The starting design is a 93-residue minibinder that rests two helices and a short terminal strand against its target, a carbonic anhydrase from the Parcubacteria group.

Target sequence: MSTSRKLSLLISCIDWRFWPKELLAIRKEIGDFDLLEIAGASKNIASPKHKADKHVVMENIEISIELHKIKTLILTNHLDCGAYGGSKKFKSYEDELKFHKKELAKAKKIVSKKFPSLKIRKYFISKNPKNNKVEVIHIK

Starting binder sequence: NNYDLDSARRVIRAYRREMRALIADPGTSFEELEDFLQDFRMTAYDILHDLQASGEATPEEIAEIEEMIDEVKLELMDFMIENFDEIEIRHLN

The two are predicted to dock like this:
Amino acid sequence: MSTSRKLSLLISCIDWRFWPKELLAIRKEIGDFDLLEIAGASKNIASPKHKADKHVVMENIEISIELHKIKTLILTNHLDCGAYGGSKKFKSYEDELKFHKKELAKAKKIVSKKFPSLKIRKYFISKNPKNNKVEVIHIK
Amino acid sequence: NNYDLDSARRVIRAYRREMRALIADPGTSFEELEDFLQDFRMTAYDILHDLQASGEATPEEIAEIEEMIDEVKLELMDFMIENFDEIEIRHLN
Repeated sequence: MSTSRKLSLLISCIDWRFWPKELLAIRKEIGDFDLLEIAGASKNIASPKHKADKHVVMENIEISIELHKIKTLILTNHLDCGAYGGSKKFKSYEDELKFHKKELAKAKKIVSKKFPSLKIRKYFISKNPKNNKVEVIHIK
Repeated sequence: NNYDLDSARRVIRAYRREMRALIADPGTSFEELEDFLQDFRMTAYDILHDLQASGEATPEEIAEIEEMIDEVKLELMDFMIENFDEIEIRHLN
């Protein structure tokens, strides 16, 4: 086994609109990470469409712990996520943010129950309504 | 695409040269670098897929290719982080 340079696993959506800026922000804040790209990102843990989606994601987390000795999992959701039906399902940006905060908290709770030693960080990838720049929100 | 080890090395080195030319040009925009990063990541995926599917490359050779890819990707990302103010990070409770 070569030297491990990755201390975190990032779970991210396949939606490329946020993808370059998301990766840059996470690298700046956390450093190196393994990447799992999957449609709906943390939805696959919090509210999966199929039970198999959750099993695949949870197995990838376990593999990263065993092979790469990760200590941190990075859970993300993003603005206007198609897997959740897009921004049109929400009355406002604030309602969409609140919803994703709850979804990320649910995903964290599920992961922490199975992997209690794993540190979990939550991010919502959004846009600042004042300047329209991509805004990466760390949710504690 | 049908990448082998020699073509993989050649293509990655070509991307590295292009990246360094883009970085050296003061007129290069953040959007141009985003497009380059996206294109490179898609090409890197194809390279690794072909090498793994063919069975021609040893695990050590695949690791070499992965390291070459990472070097280009990380150099570009670090340049973008240092030289542009395009990413906002905010902390909420």

The binder's second and third helices cover the target's helical stretch from Trp19 to Lys28, while its strand pairs with the target's strand around Val136 and His138. All structures and binding outcomes here are computed predictions, not measurements.

Each design adds mutations to the template, the best binder so far. Mutated residues always belong to the binder, and the partners they touch belong to the target.

Design 1. Leu74, on the third helix, lies against the target's Arg27, and His91, on the strand, hydrogen-bonds to Glu29 and His138. What do Leu74→Asn and His91→Tyr do?

Result: The design is predicted to bind more tightly and becomes the template. Asn74 adds a hydrogen bond to Arg27. Tyr91 loses the bond to His138 but keeps the one to Glu29 and lies against both residues. Either change could help, since both combine close contact with hydrogen bonding to a charged partner.

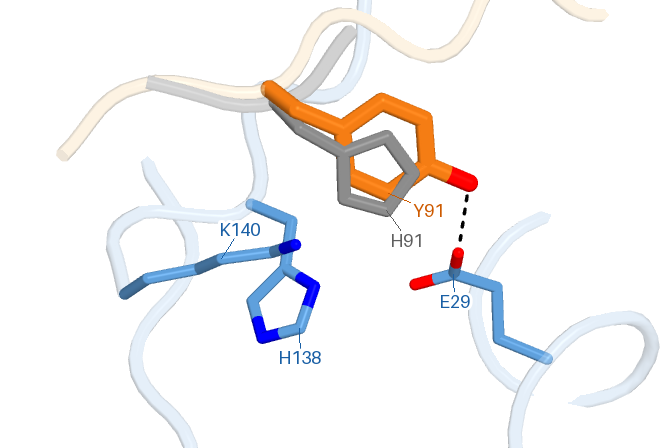
His91→Tyr beside the target's Glu29, His138 and Lys140, with the old side chain gray, the new one orange and target residues blue. These views use one predicted model apiece and draw its polar contacts as dashes; a bond that most other predictions lack is treated as absent in the text.

Design 2. Arg41, on the second helix, touches the target's Trp19 and forms a salt bridge with Glu37. Glu88, on the strand, hydrogen-bonds to Asn128 but sits near the like-charged Glu135. How do Arg41→His and Glu88→Asn fare?

Result: Predicted affinity is higher, and both mutations are carried forward. His41 stays against Trp19 and hydrogen-bonds to Glu37. Asn88 gives up Asn128 and bonds to Glu135 instead, so relief of charge repulsion is a plausible contributor.

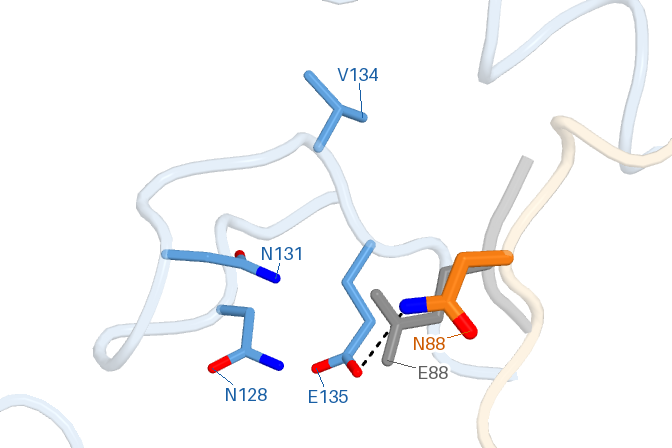
Glu88→Asn with the target's Asn128, Asn131, Val134 and Glu135.

Design 3. His41 now engages the target's Trp19 and Glu37, while Ile81, on the third helix, rests against Arg27 and Lys28. What follows from His41→Leu with Ile81→Tyr?

Result: The design ranks far worse, with no reliable placement on the target. Leucine cannot hydrogen-bond to Glu37 and tyrosine may be too bulky, but there are no trustworthy contacts to check either idea against.

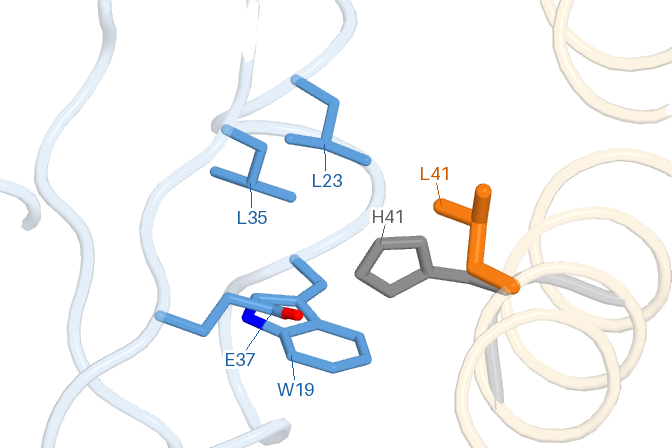
His41→Leu, overlaid on the template's pose, near the target's Trp19, Leu23, Leu35 and Glu37.

Design 4. Gln38, on the second helix, touches the target's Pro20 and hydrogen-bonds to the backbone of Trp16. Arg90, on the strand, makes a salt bridge with Glu135 and backbone bonds with Val136 and His138. What is the effect of Gln38→Ala and Arg90→Pro?

Result: The pair is predicted to impair binding. Ala38 loses the Trp16 bond. Pro90, which has neither a charge nor a backbone NH, loses the salt bridge and the Val136 bond, probably loosening the strand pairing.

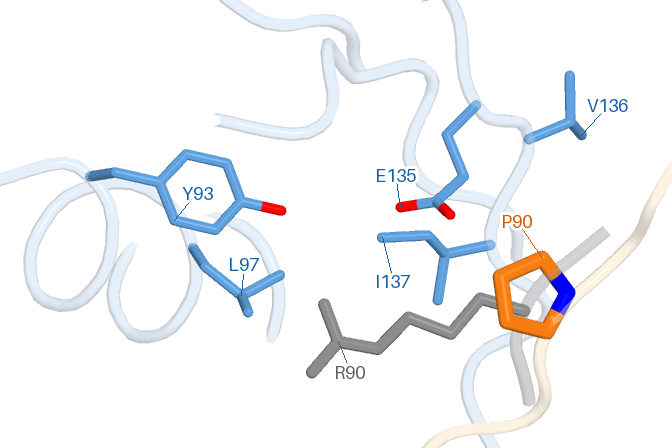
Arg90→Pro among the target's Tyr93, Leu97, Glu135, Val136 and Ile137.

Design 5. Leu37, on the second helix, contacts the target's Pro20 and Leu24, and Arg90 pairs with Glu135. How does the template respond to Leu37→Ala and Arg90→Lys?

Result: Predicted affinity is much lower. Ala37 touches Trp19 and Pro20 but no longer Leu24. Lys90 keeps its backbone bonds yet makes no salt bridge, suggesting that positive charge alone does not reproduce arginine's reach and geometry. The lost hydrophobic contact could matter as much.

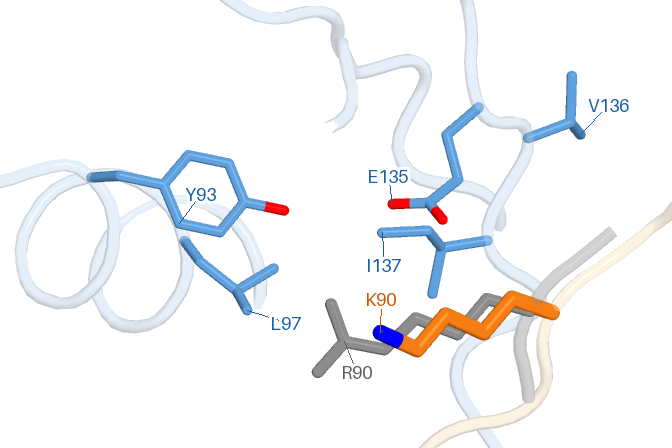
Arg90→Lys among the target's Tyr93, Leu97, Glu135, Val136 and Ile137.

Design 6. Met77, on the third helix, lies across the target's Leu23, Leu24 and Arg27. Ile87, in the loop before the strand, touches Leu24 and Ala25. What happens with Met77→Leu and Ile87→Phe?

Result: This design is predicted to bind more weakly. Leu77 keeps the same partners and Phe87 adds Lys28, so the contacts do not explain the decline.

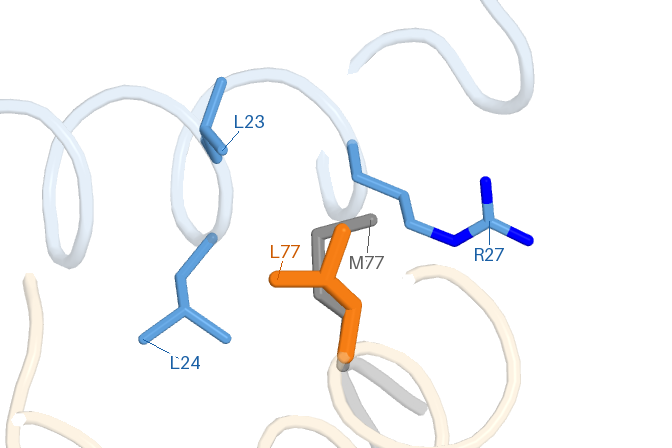
Met77→Leu facing the target's Leu23, Leu24 and Arg27.

Design 7. Glu34, on the second helix, touches the target's Pro20 and forms a salt bridge with Lys21. Tyr91 hydrogen-bonds to Glu29 and lies against His138 and Lys140. Where do Glu34→Asp and Tyr91→Arg lead?

Result: The design ranks far worse, and its position on the target is uncertain. Aspartate might be too short to reach Lys21, and arginine would bring positive charge near Lys140, but both explanations are conjecture.

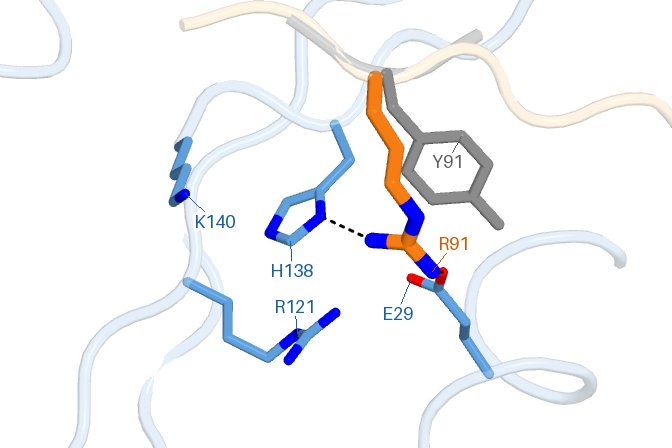
Tyr91→Arg with the target's Glu29, Arg121, His138 and Lys140.

Design 8. Met42, on the second helix, contacts the target's Trp16, and Asn74 hydrogen-bonds to Arg27. What do Met42→His and Asn74→Gln change?

Result: Predicted affinity is lower. His42 only grazes Trp16 and Trp19, while Gln74 touches Arg27 without bonding to it. The longer amide may place its polar end less well, though the weakened tryptophan contact could also be responsible.

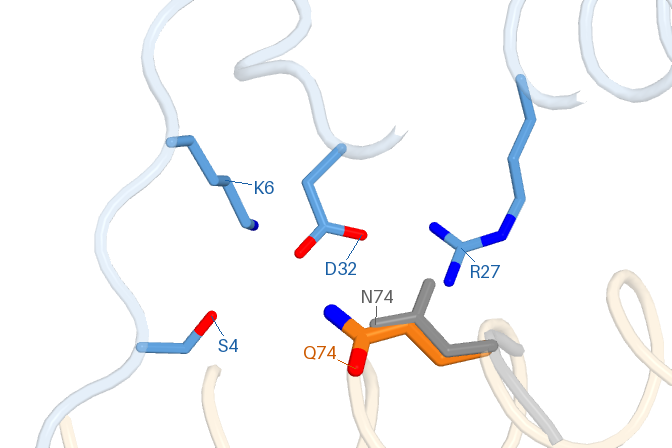
Asn74→Gln near the target's Ser4, Lys6, Arg27 and Asp32.

Design 9. Gln38 bonds to the backbone of the target's Trp16 and touches Pro20. Further along the second helix, Tyr45 just brushes Glu37. How do Gln38→Met and Tyr45→Lys compare with the template?

Result: They are predicted to improve binding, and this design becomes the template. Met38 trades the hydrogen bond for contact across Trp16, Trp19 and Pro20, a ring-lined surface suited to a flexible nonpolar chain. Lys45 forms a salt bridge with Glu37. Both may contribute.

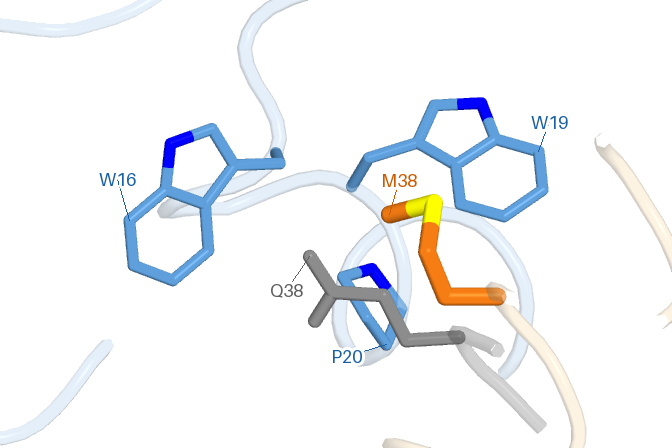
Gln38→Met beside the target's Trp16, Trp19 and Pro20.

Design 10. Asn74 hydrogen-bonds to the target's Arg27, and Tyr91 to Glu29. What is the outcome of Asn74→Gln with Tyr91→Phe?

Result: The design is predicted to bind much more weakly. Both residues stay against their partners, but both hydrogen bonds disappear. The drop is larger than in Design 8, which also had Gln74. That hints at a role for the tyrosine hydroxyl, although the templates and accompanying mutations differ.

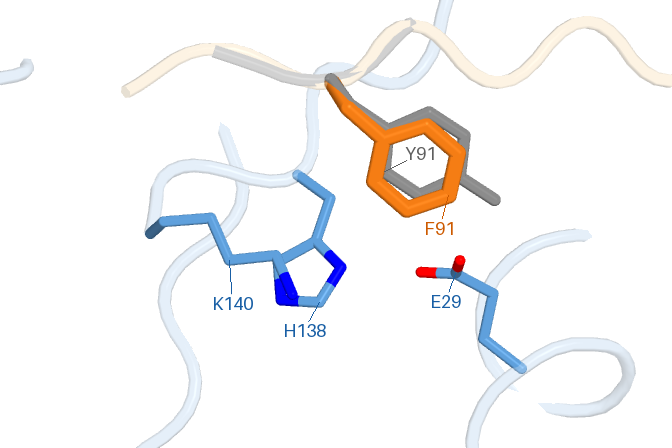
Tyr91→Phe with the target's Glu29, His138 and Lys140.

Design 11. Phe30, on the second helix, rests against the target's Leu24. Asn88 hydrogen-bonds to the backbone at Val134 and Val136. What comes of Phe30→Tyr and Asn88→Phe?

Result: This pair ranks far worse and yields no dependable model of the complex. Phenylalanine at 88 cannot make a side-chain hydrogen bond, and a hydroxyl at 30 may suit Leu24 poorly, but the cause remains unresolved.

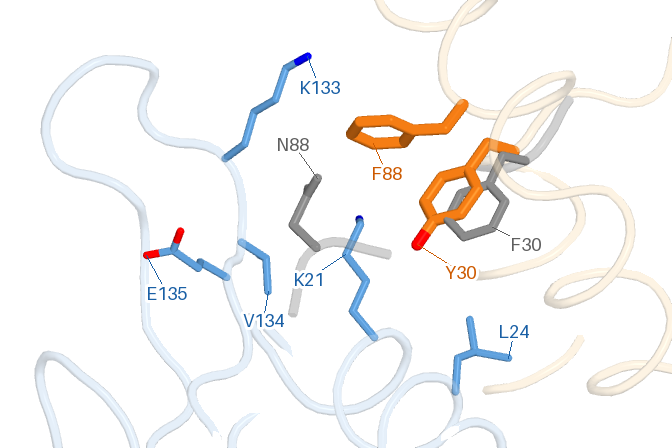
Asn88→Phe and Phe30→Tyr, overlaid on the template's pose, with the target's Lys21, Leu24, Lys133, Val134 and Glu135.

Design 12. Arg90 pairs with the target's Glu135. Its strand neighbour Leu92 contacts Leu97 and Ile137 and makes backbone bonds with His138 and Lys140. How do Arg90→Glu and Leu92→Gly perform?

Result: Predicted affinity falls sharply. Glu90 retains the backbone bonds but loses the salt bridge. Gly92 loses its backbone bonds and scarcely meets the target. With no side chain and greater flexibility, glycine probably lets the strand's end fray.

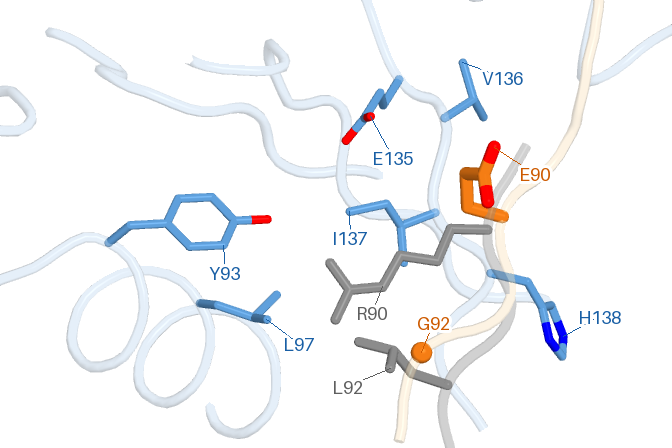
Arg90→Glu and Leu92→Gly with the target's Tyr93, Leu97, Glu135, Val136, Ile137 and His138.

Design 13. Glu34 forms a salt bridge with the target's Lys21, and Asp78, on the third helix, forms one with Arg27. What do Glu34→Gln and Asp78→Tyr bring?

Result: They are predicted to impair binding severely. Gln34 still touches Pro20, and Tyr78 lies against Arg27 and hydrogen-bonds to Asp32, but both salt bridges are gone. Neutral contacts appear to be poor substitutes at one or both of these basic residues.

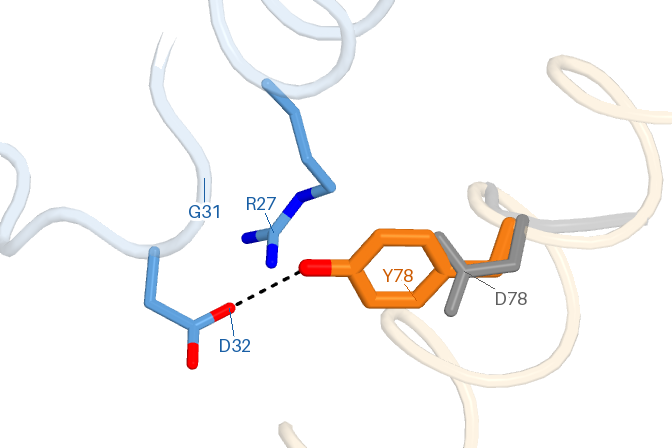
Asp78→Tyr near the target's Arg27, Gly31 and Asp32.

Design 14. Met38 spans the target's Trp16, Trp19 and Pro20, while Leu92 meets Leu97 and Ile137. What is the effect of Met38→Phe and Leu92→Ile?

Result: Predicted affinity is essentially unchanged, and the template stays. Phe38 keeps the tryptophans but loses Pro20. Ile92 preserves the backbone bonds and also reaches Lys101 and Ile139. Both sites may accept similar hydrophobic residues, or a gain may offset a loss.

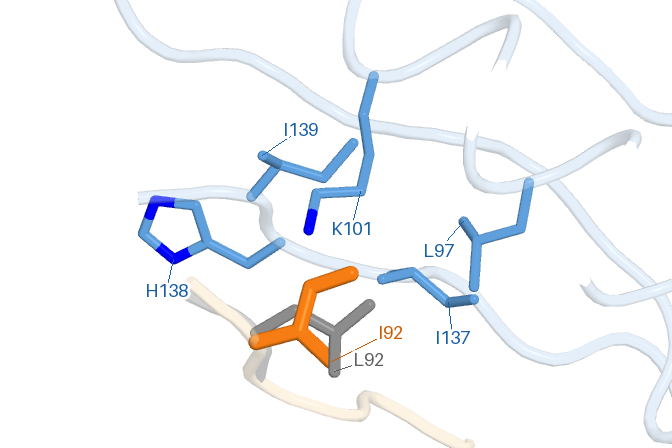
Leu92→Ile among the target's Leu97, Lys101, Ile137, His138 and Ile139.

Design 15. Met77 covers the target's Leu23, Leu24 and Arg27, and Leu92 sits against Leu97 and Ile137. How do Met77→Tyr and Leu92→His fare?

Result: The design ranks far worse. Tyr77 keeps the same partners, and His92 adds Ile139 and a hydrogen bond to Lys101, so these contacts offer no clear explanation. Polar rings may fit these hydrophobic sites poorly, and the binder's Ile81 does lose contact with the target's Leu24.

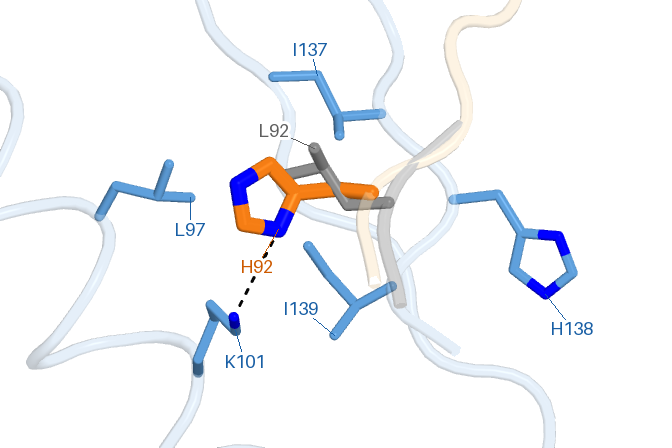
Leu92→His among the target's Leu97, Lys101, Ile137, His138 and Ile139.

Design 16. Glu34 pairs with the target's Lys21, and Ile81 touches Leu24, Arg27 and Lys28. What happens with Glu34→Ser and Ile81→Phe?

Result: This design is predicted to bind far more weakly. Ser34 keeps Pro20 but has no salt bridge, and Phe81 touches only Lys28. The ring apparently cannot settle where isoleucine does, though the missing charge is an equally plausible cause.

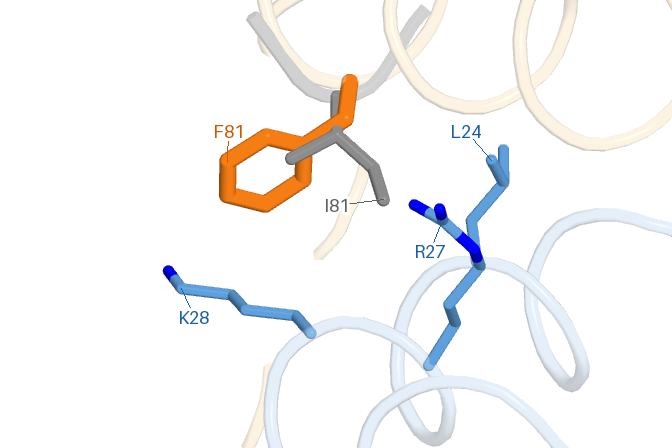
Ile81→Phe facing the target's Leu24, Arg27 and Lys28.

Design 17. His41 touches the target's Trp19 and hydrogen-bonds to Glu37, while Ile87 contacts Leu24 and Ala25. What follows from His41→Ile and Ile87→Phe?

Result: Predicted affinity is lower. Ile41 retains Trp19 but loses the bond to Glu37. Phe87 adds Lys21 and Lys28, yet, as in Design 6, its wider contact comes with no net benefit. The lost hydrogen bond or the larger loop residue could be the cause.

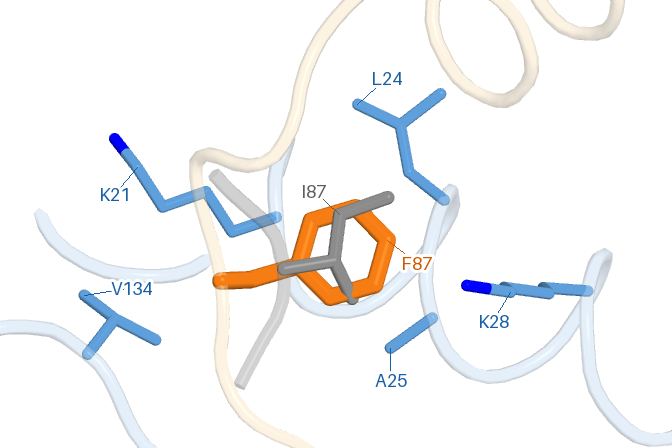
Ile87→Phe with the target's Lys21, Leu24, Ala25, Lys28 and Val134.

Design 18. Lys45 forms a salt bridge with the target's Glu37, and Ile81 lies against Leu24, Arg27 and Lys28. What do Lys45→Glu and Ile81→Val do?

Result: The mutations are predicted to impair binding greatly. Glu45 puts a negative charge beside Glu37, and the shorter Val81 no longer reaches Arg27. Charge repulsion is a likely factor, perhaps compounded by looser packing.

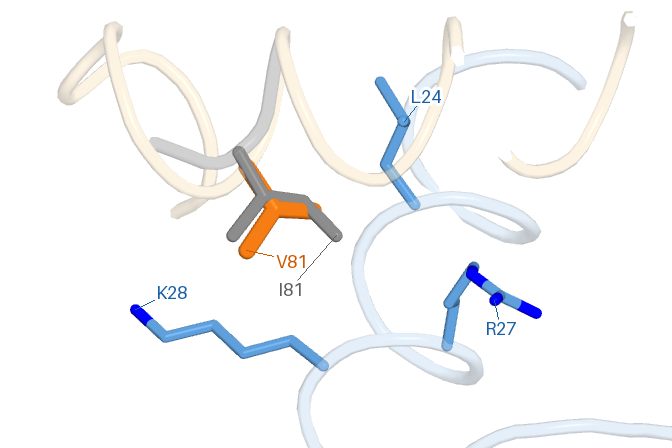
Ile81→Val facing the target's Leu24, Arg27 and Lys28.

Design 19. His41 hydrogen-bonds to the target's Glu37, and Asn74 to Arg27. How does the template respond to His41→Glu and Asn74→Asp?

Result: The design ranks far worse, and no credible binding arrangement emerges. Glu41 would be expected to repel Glu37. Asp74 might complement Arg27, but its effect cannot be read from this pair.

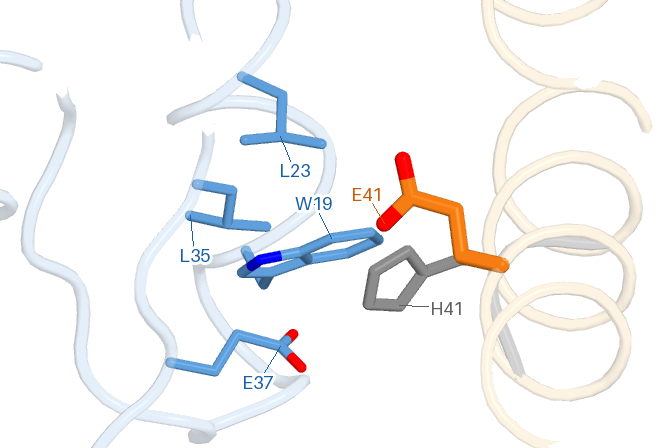
His41→Glu, overlaid on the template's pose, near the target's Trp19, Leu23, Leu35 and Glu37.

The best binder overall is Design 9, carrying Gln38→Met, Arg41→His, Tyr45→Lys, Leu74→Asn, Glu88→Asn and His91→Tyr. It ranks far better than the starting design, and its interface is modelled with confidence.

Final binder sequence: NNYDLDSARRVIRAYRREMRALIADPGTSFEELEDFLMDFHMTAKDILHDLQASGEATPEEIAEIEEMIDEVKNELMDFMIENFDEINIRYLN

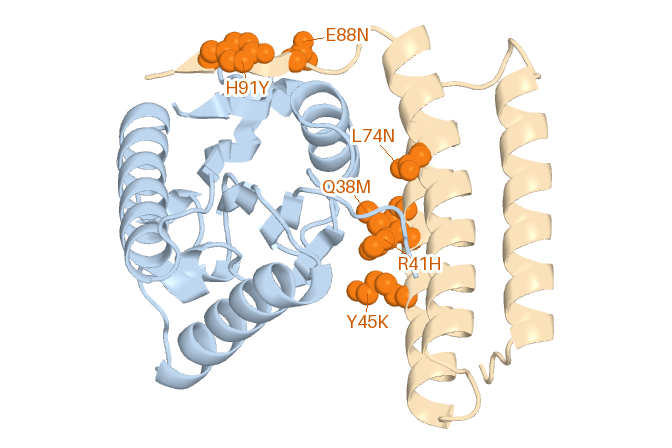
The final complex, with the target pale blue, the binder pale orange and side chains that differ from the start as orange spheres.

Because mutations come in pairs, preferences at single positions remain inferences. The predictions favor a hydrophobic centre, with the binder's Phe30, Leu37, Met77, Met80, Ile81 and Ile87 around the target's Leu24, and methionine or perhaps phenylalanine at binder position 38 against the target's Trp16 and Trp19.

Around that centre, they favor matched polar partners. The binder's Glu34 meets the target's Lys21, Asn74 and Asp78 meet Arg27, and His41 and Lys45 meet Glu37. Along the paired strand, they favor neutral asparagine at binder position 88, arginine at 90 for the target's Glu135, tyrosine at 91 for Glu29, and leucine or isoleucine at 92 for Leu97 and Ile137.

The predictions argue against acidic side chains facing the target's Glu37 or Glu135, proline or glycine in the binder's strand, and aromatic rings at binder positions 77, 81 and 87. Even conservative swaps call for caution when they cost a salt bridge or hydrogen bond, and touching more of the target does not by itself raise predicted affinity.